The target was a nucleotidyl transferase AbiEii/AbiGii toxin family protein from Xanthomonadaceae.

Target sequence: MFSRPHHQRIETLLQGLDASFLADCGCYFAGGTAIALQLGEFRRSDDIDFVCASVEGYRRLREAVFAKGFEALAKRALPLLRPIRADQYGVRCVLGDAQAPVKFEIVREARIALTPGKERIGGVLLLSREDLFAEKLLANTDRGLDRSTLHRDLIDLLVMQMHWGPIPDAAWRKAREAYGESVDKALGQVSELLRQPARLRECLEAMDCDAGTRAALEAQLLGSH

Starting minibinder: MSYSFRSRPFMPIELNGKQAFVGLSEEDDDDDDDDEVDLEFNLRYKDKKTGEFRDATINVTVYSEEERDAAFAAAEAIALALADL

Predicted complex (target, then binder):
């Protein structure tokens, strides 16, 4: 059971999804919310993100959404603020209510091969740890320098390592096969931004990061300063 | 109300040995009576001379499913053309 109200609402929404259908299509719960919920809710995360690992699974998903709309993904009625839309890149809508909206996406991941994890949250199957790391390496390369992201992809990578150990060799290989040395360059550049004390603290406050995790990140990034 | 979908993984595309990546960010706004959607395509391609990745951005507003499909096709074509240079 989660302690943050927004995370409780996300868990309730996940419980209403058709977990068997999603898994059959190769869709796994991923992204910042999947990470935050596994790592003690160290920060607030607002969205539900799935990645789809399968060409055939994604075609099946898209056909089902075209035929039945959001009903294709749900085992019971869920509050739907924005209608579901599907294209070659992904499926998207907004769930919840106007006071507590939850962005929902399933995106086609074609840059790297993915495997499911063994664990579930709200009944849906998580992406493997290895591939959660790989996805964050790629995401940091895609957008880590964008200040509006609060650099949360790198922050998540650091917290993931605190809990799960070093980034797996396989995750590095997958990310570098897609983007080469840009993966390493982006990590260095974003790390330098987060070594600015005012920037780090602003980012951690904006994402509602818990006190223990803030202290650990500040110790690691700012050191003896 | 506007909802931003900015976290999508880039999609790899290939044609005739050329490779590029296309990422999509979109703002979904239903506060008025039209179907207006603001799309931002982020293109990533490899510079043939240096071997380094370069980025480009295309911003377009679309008002129909047909325009949206055309914008996707155009972004992919531009990304592949830039990869060819």
């Amino acid at each position: 059971m989660f302690s943050r109200p927004h995370h409780q609402r996300i868990e309730t929404l996940l419980q209403g999804l058709d977990a068997s259908f999603l898994a059959d299509c190769g869709c796994y719960f991923a992204g910042g919310t999947a990470i935050a919920l596994q790592l003690g809710e160290f920060r607030r995360s607002d969205d539900i993100d799935f990645v789809c690992a399968s060409v055939e699974g994604y075609r099946r998903l898209r056909e089902a959404v075209f035929a039945k709309g959001f009903e294709a993904l749900a085992k019971r009625a869920l509050p739907l603020l924005r209608p579901i839309r599907a294209d070659q890149y992904g499926v998207r809508c907004v769930l919840g209510d106007a006071q507590a909206p939850v962005k929902f996406e399933i995106v086609r991941e074609a840059r790297i091969a993915l495997t499911p994890g063994k664990e579930r949250i709200g009944g849906v199957l998580l992406l493997s740890r290895e591939d959660l790391f790989a996805e964050k390496l790629l995401a940091n390369t895609d957008r880590g320098l964008d200040r509006s992201t609060l650099h949360r992809d790198l922050i998540d990578l650091l917290v993931m390592q605190m809990h799960w150990g070093p980034i797996p060799d396989a995750a590095w290989r997958k990310a570098r096969e897609a983007y080469g040395e840009s993966v390493d360059k982006a990590l260095g550049q974003v790390s330098e931004l987060l070594r600015q004390p005012a920037r780090l603290r602003e980012c951690l406050e904006a994402m509602d990061c818990d006190a223990g995790t803030r202290a650990a990140l500040e110790a690691q990034l700012l050191g003896s300063h | 109300m506007s909802y931003s979908f900015r976290s999508r993984p880039f999609m790899p595309i290939e044609l005739n040995g050329k490779q590029a990546f296309v990422g999509l960010s979109e703002e979904d706004d239903d506060d008025d009576d039209d179907d207006e959607v603001d799309l931002e395509f982020n293109l990533r391609y490899k510079d043939k001379k240096t071997g380094e990745f370069r980025d480009a951005t295309i911003n377009v507003t679309v008002y129909s499913e047909e325009e949206r499909d055309a914008a996707f096709a155009a972004a992919e074509a531009i990304a592949l053309a830039l990869a060819d240079l």

Every structure and effect on binding described here came from computation, not from experiment.

## Round 1: P12W

P12W came out as a predicted loss, so the starting design remained the baseline. The binder's Pro12, in strand 2, had rested against target Ala110 and Arg111, whereas tryptophan found no lasting contact. The spot probably suited a compact ring better than a bulky indole.

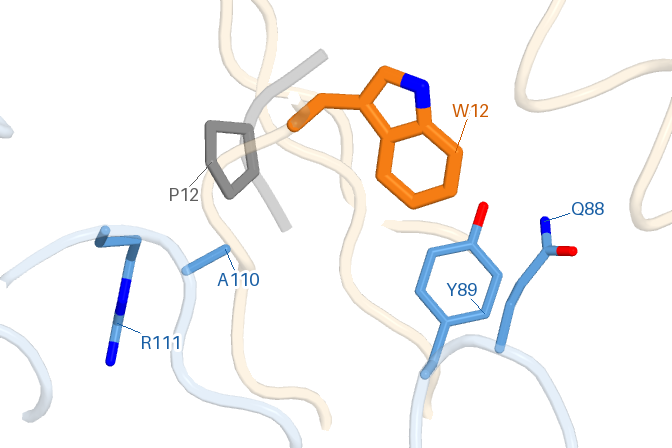
P12W with target Gln88, Tyr89, Ala110 and Arg111, showing the old side chain in gray, the new one in orange and target residues in blue. Dashes in these pictures mark polar contacts in a single prediction; some don't hold up in repeat predictions, and the text doesn't count them.

## Round 2: F5W

Computationally, the binder carrying F5W bound more favorably than the baseline, and replaced it. In strand 1, the binder's Phe5 had lain against target Arg92, Cys93, Lys103 and Glu105. Tryptophan kept all of these, reached Val94 and hydrogen-bonded to the Phe104 backbone. Its larger ring and its NH donor, which phenylalanine lacks, plausibly explained the gain.

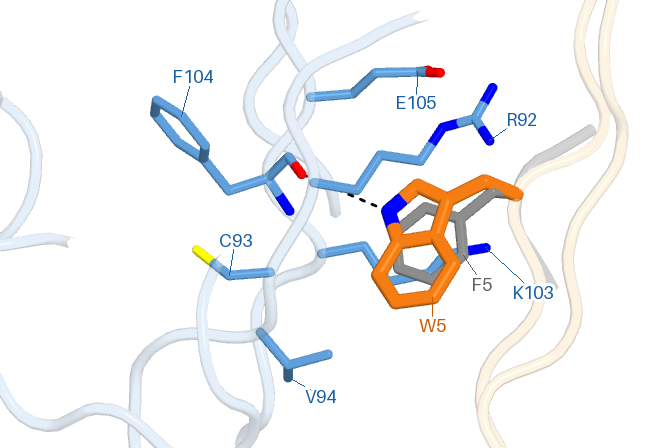
F5W with target Arg92, Cys93, Val94, Lys103, Phe104 and Glu105.

## Round 3: S4V, R8G, E26M, F72I

With S4V, R8G, E26M and F72I, the binder was predicted to hold the target more firmly, and all four mutations were carried forward. The binder's loop residue Arg8 had formed a salt bridge with target Asp142 but also sat near the positive Arg111 and Arg143; glycine shed both the attraction and the repulsion.

In strand 3, E26M traded salt bridges to target Arg85 and Arg92 for packing on Arg92, and removed a negative charge beside Asp87. Binder positions 4 and 72 kept their contacts. Relief of charge repulsion may have helped, but no single mutation could be credited.

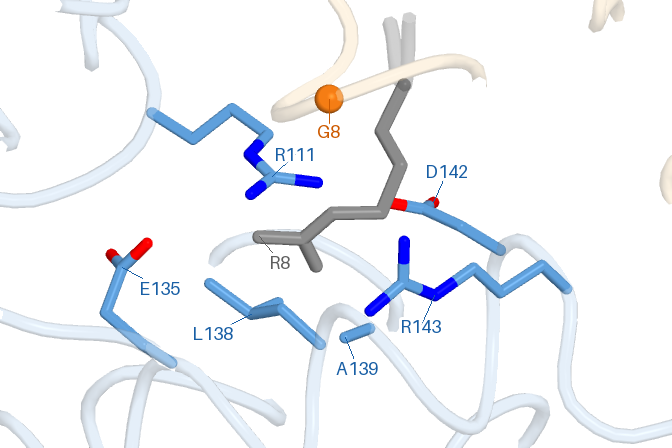
R8G with target Arg111, Glu135, Ala139, Asp142 and Arg143.

## Round 4: I13Y, R44M, F53Y, I72V

The variant with I13Y, R44M, F53Y and I72V was expected to bind far less tightly than the baseline. It could not be placed reliably on the target, so its contacts were unknown. The binder's Arg44, in strand 4, had made a salt bridge to target Asp142 and hydrogen bonds to Tyr179 and the Thr141 and Asp142 backbone. Methionine cannot replace those, making R44M a reasonable but unproven suspect.

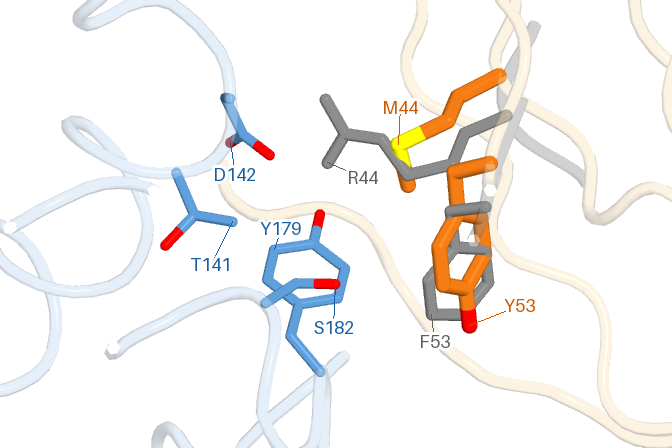
R44M and F53Y laid onto the baseline pose, with target Thr141, Asp142, Tyr179 and Ser182.

## Round 5: Y3D, V4T, P9G, I72L

For Y3D, V4T, P9G and I72L together, the verdict was a large predicted loss. The binder's Tyr3 had covered target Arg82, Val94, Pro101 and Lys103, while aspartate only grazed Lys103. Binder position 4 lost its backbone hydrogen bond to target Lys103, position 9 lost its packing on Val107 and Glu109, and position 72 kept only Tyr89. A loosened strand 1 was a likely contributor.

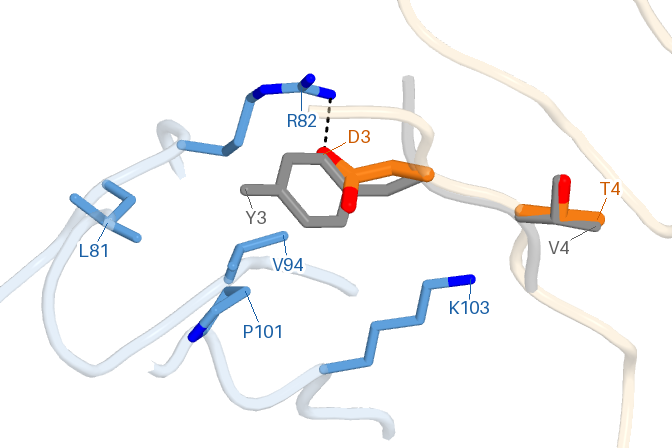
Y3D and V4T with target Arg82, Val94, Pro101 and Lys103.

## Round 6: F10L

In the model, the F10L binder compared unfavorably with the baseline. Leucine in this loop still touched target Asp142 and made a backbone hydrogen bond to Arg111. However, the binder's Arg44 lost its salt bridge to target Asp142, and binder Trp5 lost its hydrogen bond. The aromatic ring may have helped keep other contacts aligned.

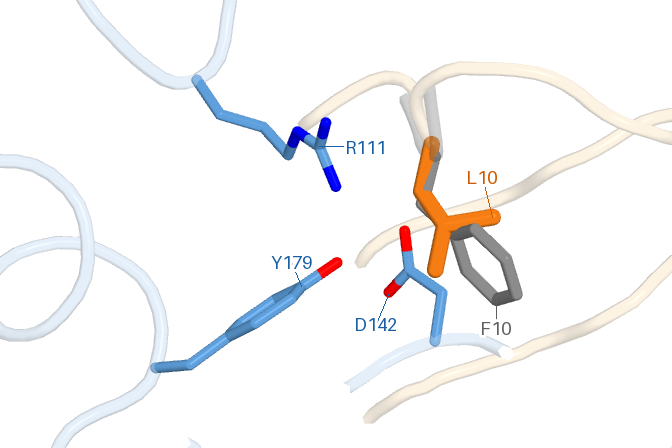
F10L with target Arg111, Asp142 and Tyr179.

## Round 7: Y3I, F21V, V22R, D29G

With Y3I, F21V, V22R and D29G, the predicted grip on the target was far weaker. No dependable bound structure emerged. The mutations removed the binder's Tyr3 ring, shrank a side chain that had met target Arg111 and Tyr179, and put a charge where valine had touched target Tyr89. Glycine may also have loosened strand 3 where its backbone bonded to target Arg82. These effects could not be separated.

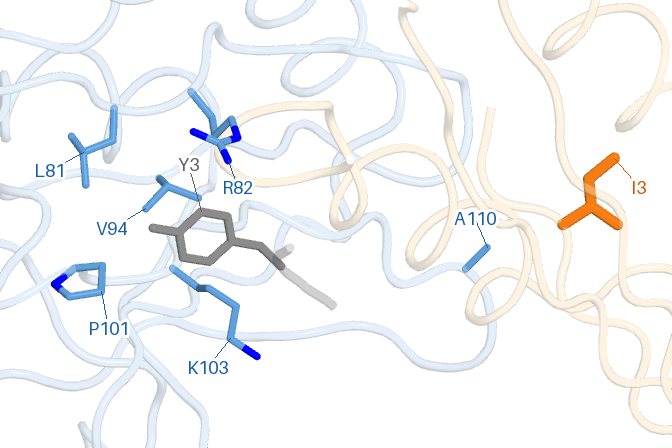
Y3I laid onto the baseline pose, with target Arg82, Val94, Pro101 and Lys103.

## Round 8: V37F

The V37F variant was expected to bind about as well as the baseline, and was not kept. Valine and phenylalanine at this strand 4 position both leaned on target Arg85. The larger ring found no new partner, and gains and losses elsewhere apparently cancelled out.

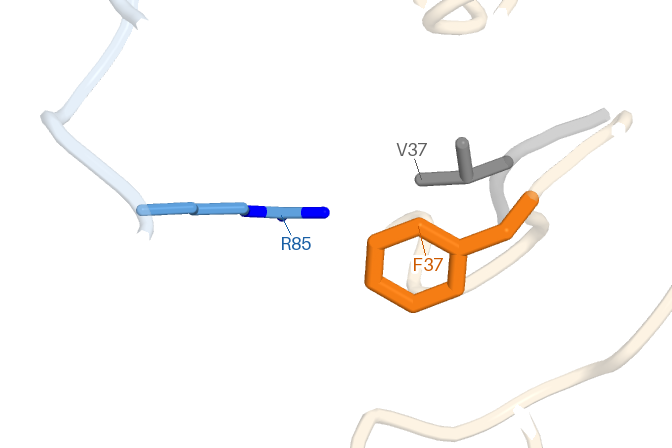
V37F with target Arg85.

## Round 9: I72P

I72P was computed to be neutral, so the binder kept Ile72. Proline held on to target Gln88 and Tyr89 but gave up Asp87, while the binder's Ser7 picked up hydrogen bonds to target Arg92 and Glu105. Proline usually strains a helix, so this tolerance in the binder's helix was surprising; the new bonds may have compensated.

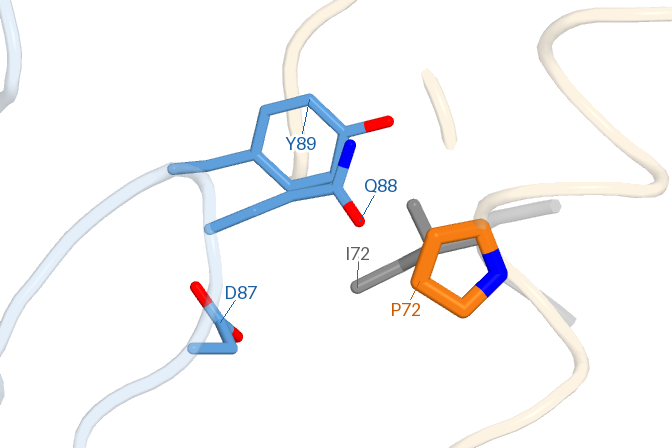
I72P with target Asp87, Gln88 and Tyr89.

## Round 10: F53E

Computationally, the F53E binder bound better than the baseline and took its place. The binder's Phe53, in strand 5, had only brushed target Tyr179 and Ser182, and glutamate had no stable partner. Elsewhere, binder Met11 reached target Ala110, binder Asp30 met target Arg82, and binder Arg68 bonded to the target's Ala86 backbone, while some other contacts disappeared. These shifts did not clearly explain the gain.

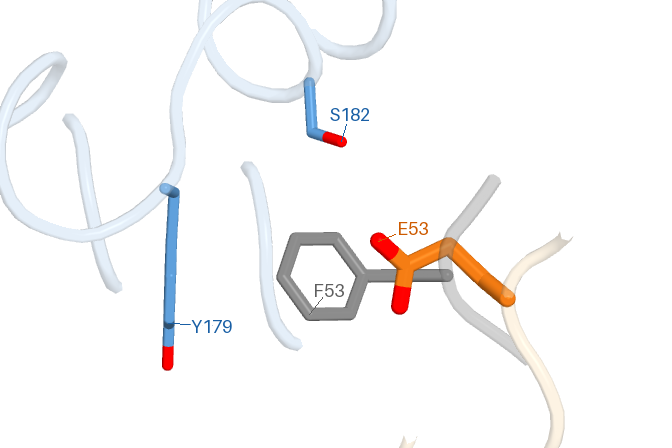
F53E with target Tyr179 and Ser182.

## Round 11: D28E

With D28E, the modelled binder held the target less firmly. Both acids at this strand 3 position formed salt bridges with target Arg82 and Arg85. The extra methylene may have nudged the binder out of place, since binder Asp30 came off target Arg82 and binder Glu65 lost its salt bridge to target Arg62.

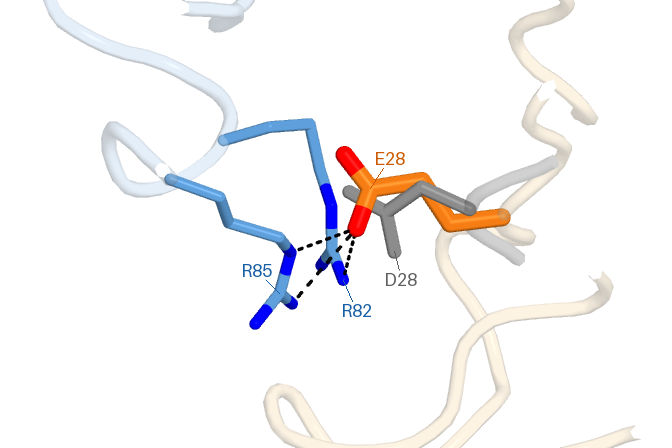
D28E with target Arg82 and Arg85.

## Round 12: Y3F, W5F, I72M, L85Q

The variant combining Y3F, W5F, I72M and L85Q was predicted to bind less tightly than the baseline. The binder's Phe3 added contacts with target Leu81 and Lys103, position 72 kept its partners, and position 85 stayed off the interface. Binder Phe5 retained the packing but lost the hydrogen bond to target Phe104. That agreed with round 2, although W5F was not isolated here.

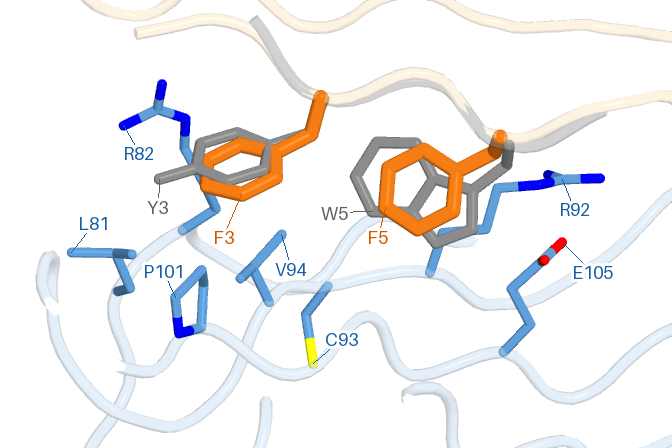
W5F and Y3F with target Leu81, Arg82, Arg92, Val94, Pro101 and Glu105.

## Round 13: E65F

The computed verdict on E65F was a loss. From the binder's helix, Glu65 had paired with target Arg62 and touched Ala86. Phenylalanine lay against target Arg85 instead, and the binder's Asp28 lost its salt bridge to that arginine. Ring packing seemed a poor exchange for charge pairing on this basic patch.

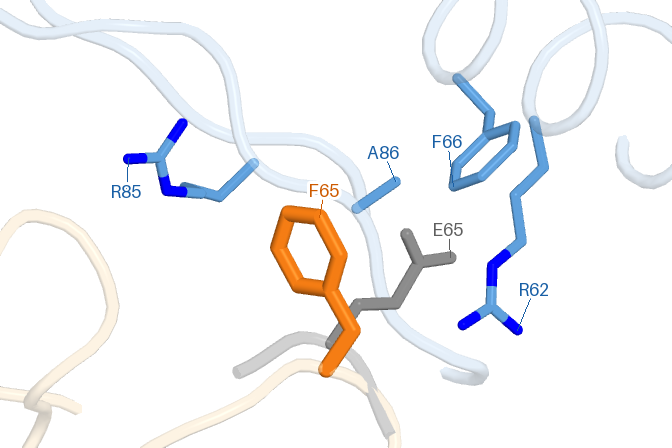
E65F with target Arg62, Phe66, Arg85 and Ala86.

## Round 14: R68W

The binder carrying R68W bound less favorably than the baseline in the model. Its Arg68 had sat close to the like-charged target Arg85 while bonding to the Ala86 backbone. Tryptophan removed that repulsion, still touched Arg85 and hydrogen-bonded to target Asp87. But its helix neighbours Glu65 and Asp69 both lost their salt bridges to target Arg62, which probably outweighed any local benefit.

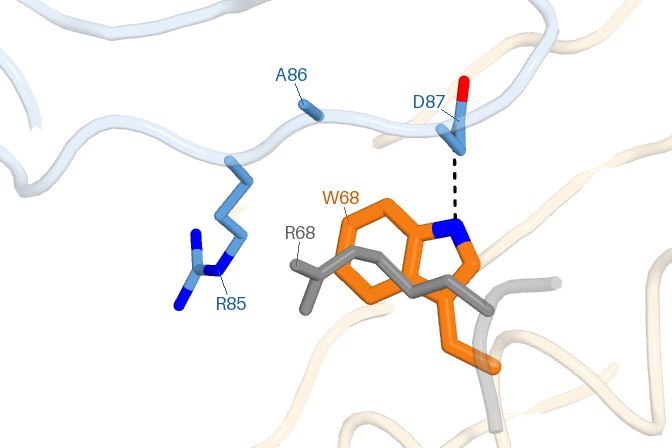
R68W with target Arg85, Ala86 and Asp87.

## Round 15: W5F, M11L, E65D, I72F

With W5F, M11L, E65D and I72F, the binder was predicted to hold on far less firmly. Each mutation gave up something on the target: W5F lost Val94 and the Phe104 hydrogen bond, M11L lost Ala110, and I72F lost Asp87. The binder's shorter Asp65 no longer reached target Arg62. The large drop may have reflected these losses adding up.

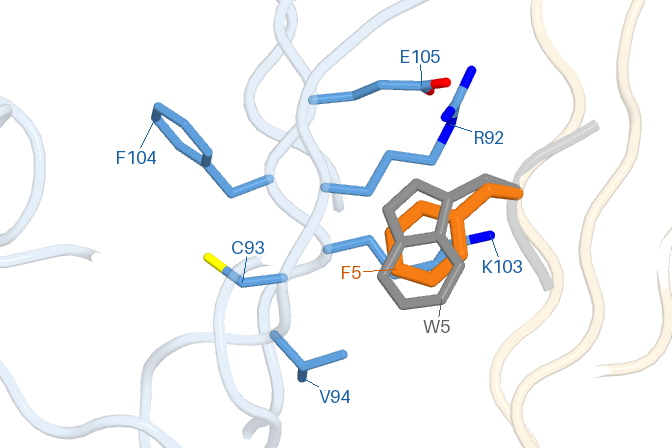
W5F with target Arg92, Cys93, Val94, Lys103, Phe104 and Glu105.

## Round 16: I13L

The I13L variant was expected to bind about as well as the baseline, which stayed unchanged. The binder's Ile13, in strand 2, had only skimmed target Tyr89, and leucine made no persistent contact. There was probably little to lose at this position.

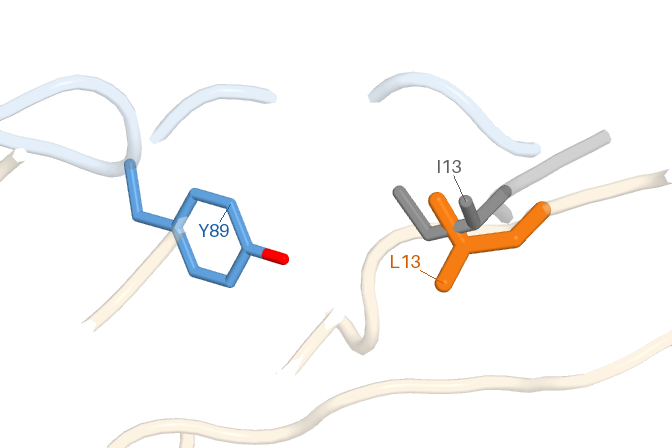
I13L with target Tyr89.

## What the predictions favored

The best design came from round 10 and carried S4V, F5W, R8G, E26M, F53E and F72I. It had a confidently modelled interface and was predicted to bind far better than the start.

Final sequence: MSYVWRSGPFMPIELNGKQAFVGLSMEDDDDDDDDEVDLEFNLRYKDKKTGEERDATINVTVYSEEERDAAIAAAEAIALALADL

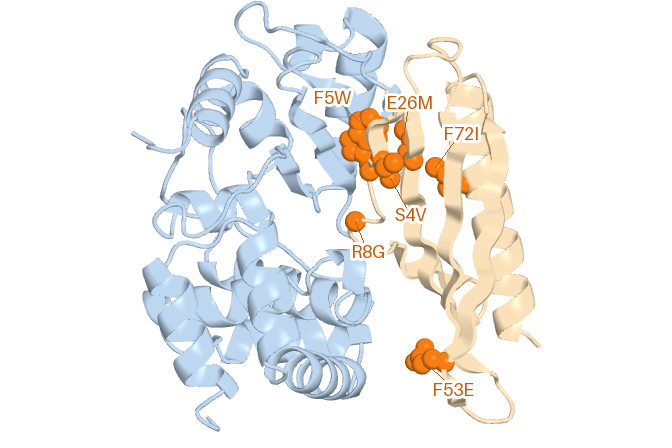
The final complex, with the target in pale blue, the binder in pale orange and side chains that differ from the start as orange spheres.

In the binder's first strand, the predictions favored tryptophan at position 5, spanning target Arg92 to Val94 and bonding to the Phe104 backbone. Less directly, they supported an aromatic ring at position 3 and a backbone hydrogen bond from position 4 to target Lys103. Further along, they preferred phenylalanine at 10 and a compact proline at 12. The binder's nonpolar Met11, Val22, Leu24 and Ile72 gathered around target Tyr89, with some latitude at 72.

The target's arginines were best met by acids of suitable length: binder Asp28 for Arg82 and Arg85, and binder Glu65 and Asp69 for Arg62. The binder's Arg44 supplied the opposite charge for target Asp142, and glutamate was preferred to phenylalanine at the peripheral position 53.

The predictions argued against bulky aromatics at binder positions 12, 65 and 68, and against assuming that a conservative swap such as D28E or F10L was harmless, since a mutation could keep its own contacts while costing others across the interface.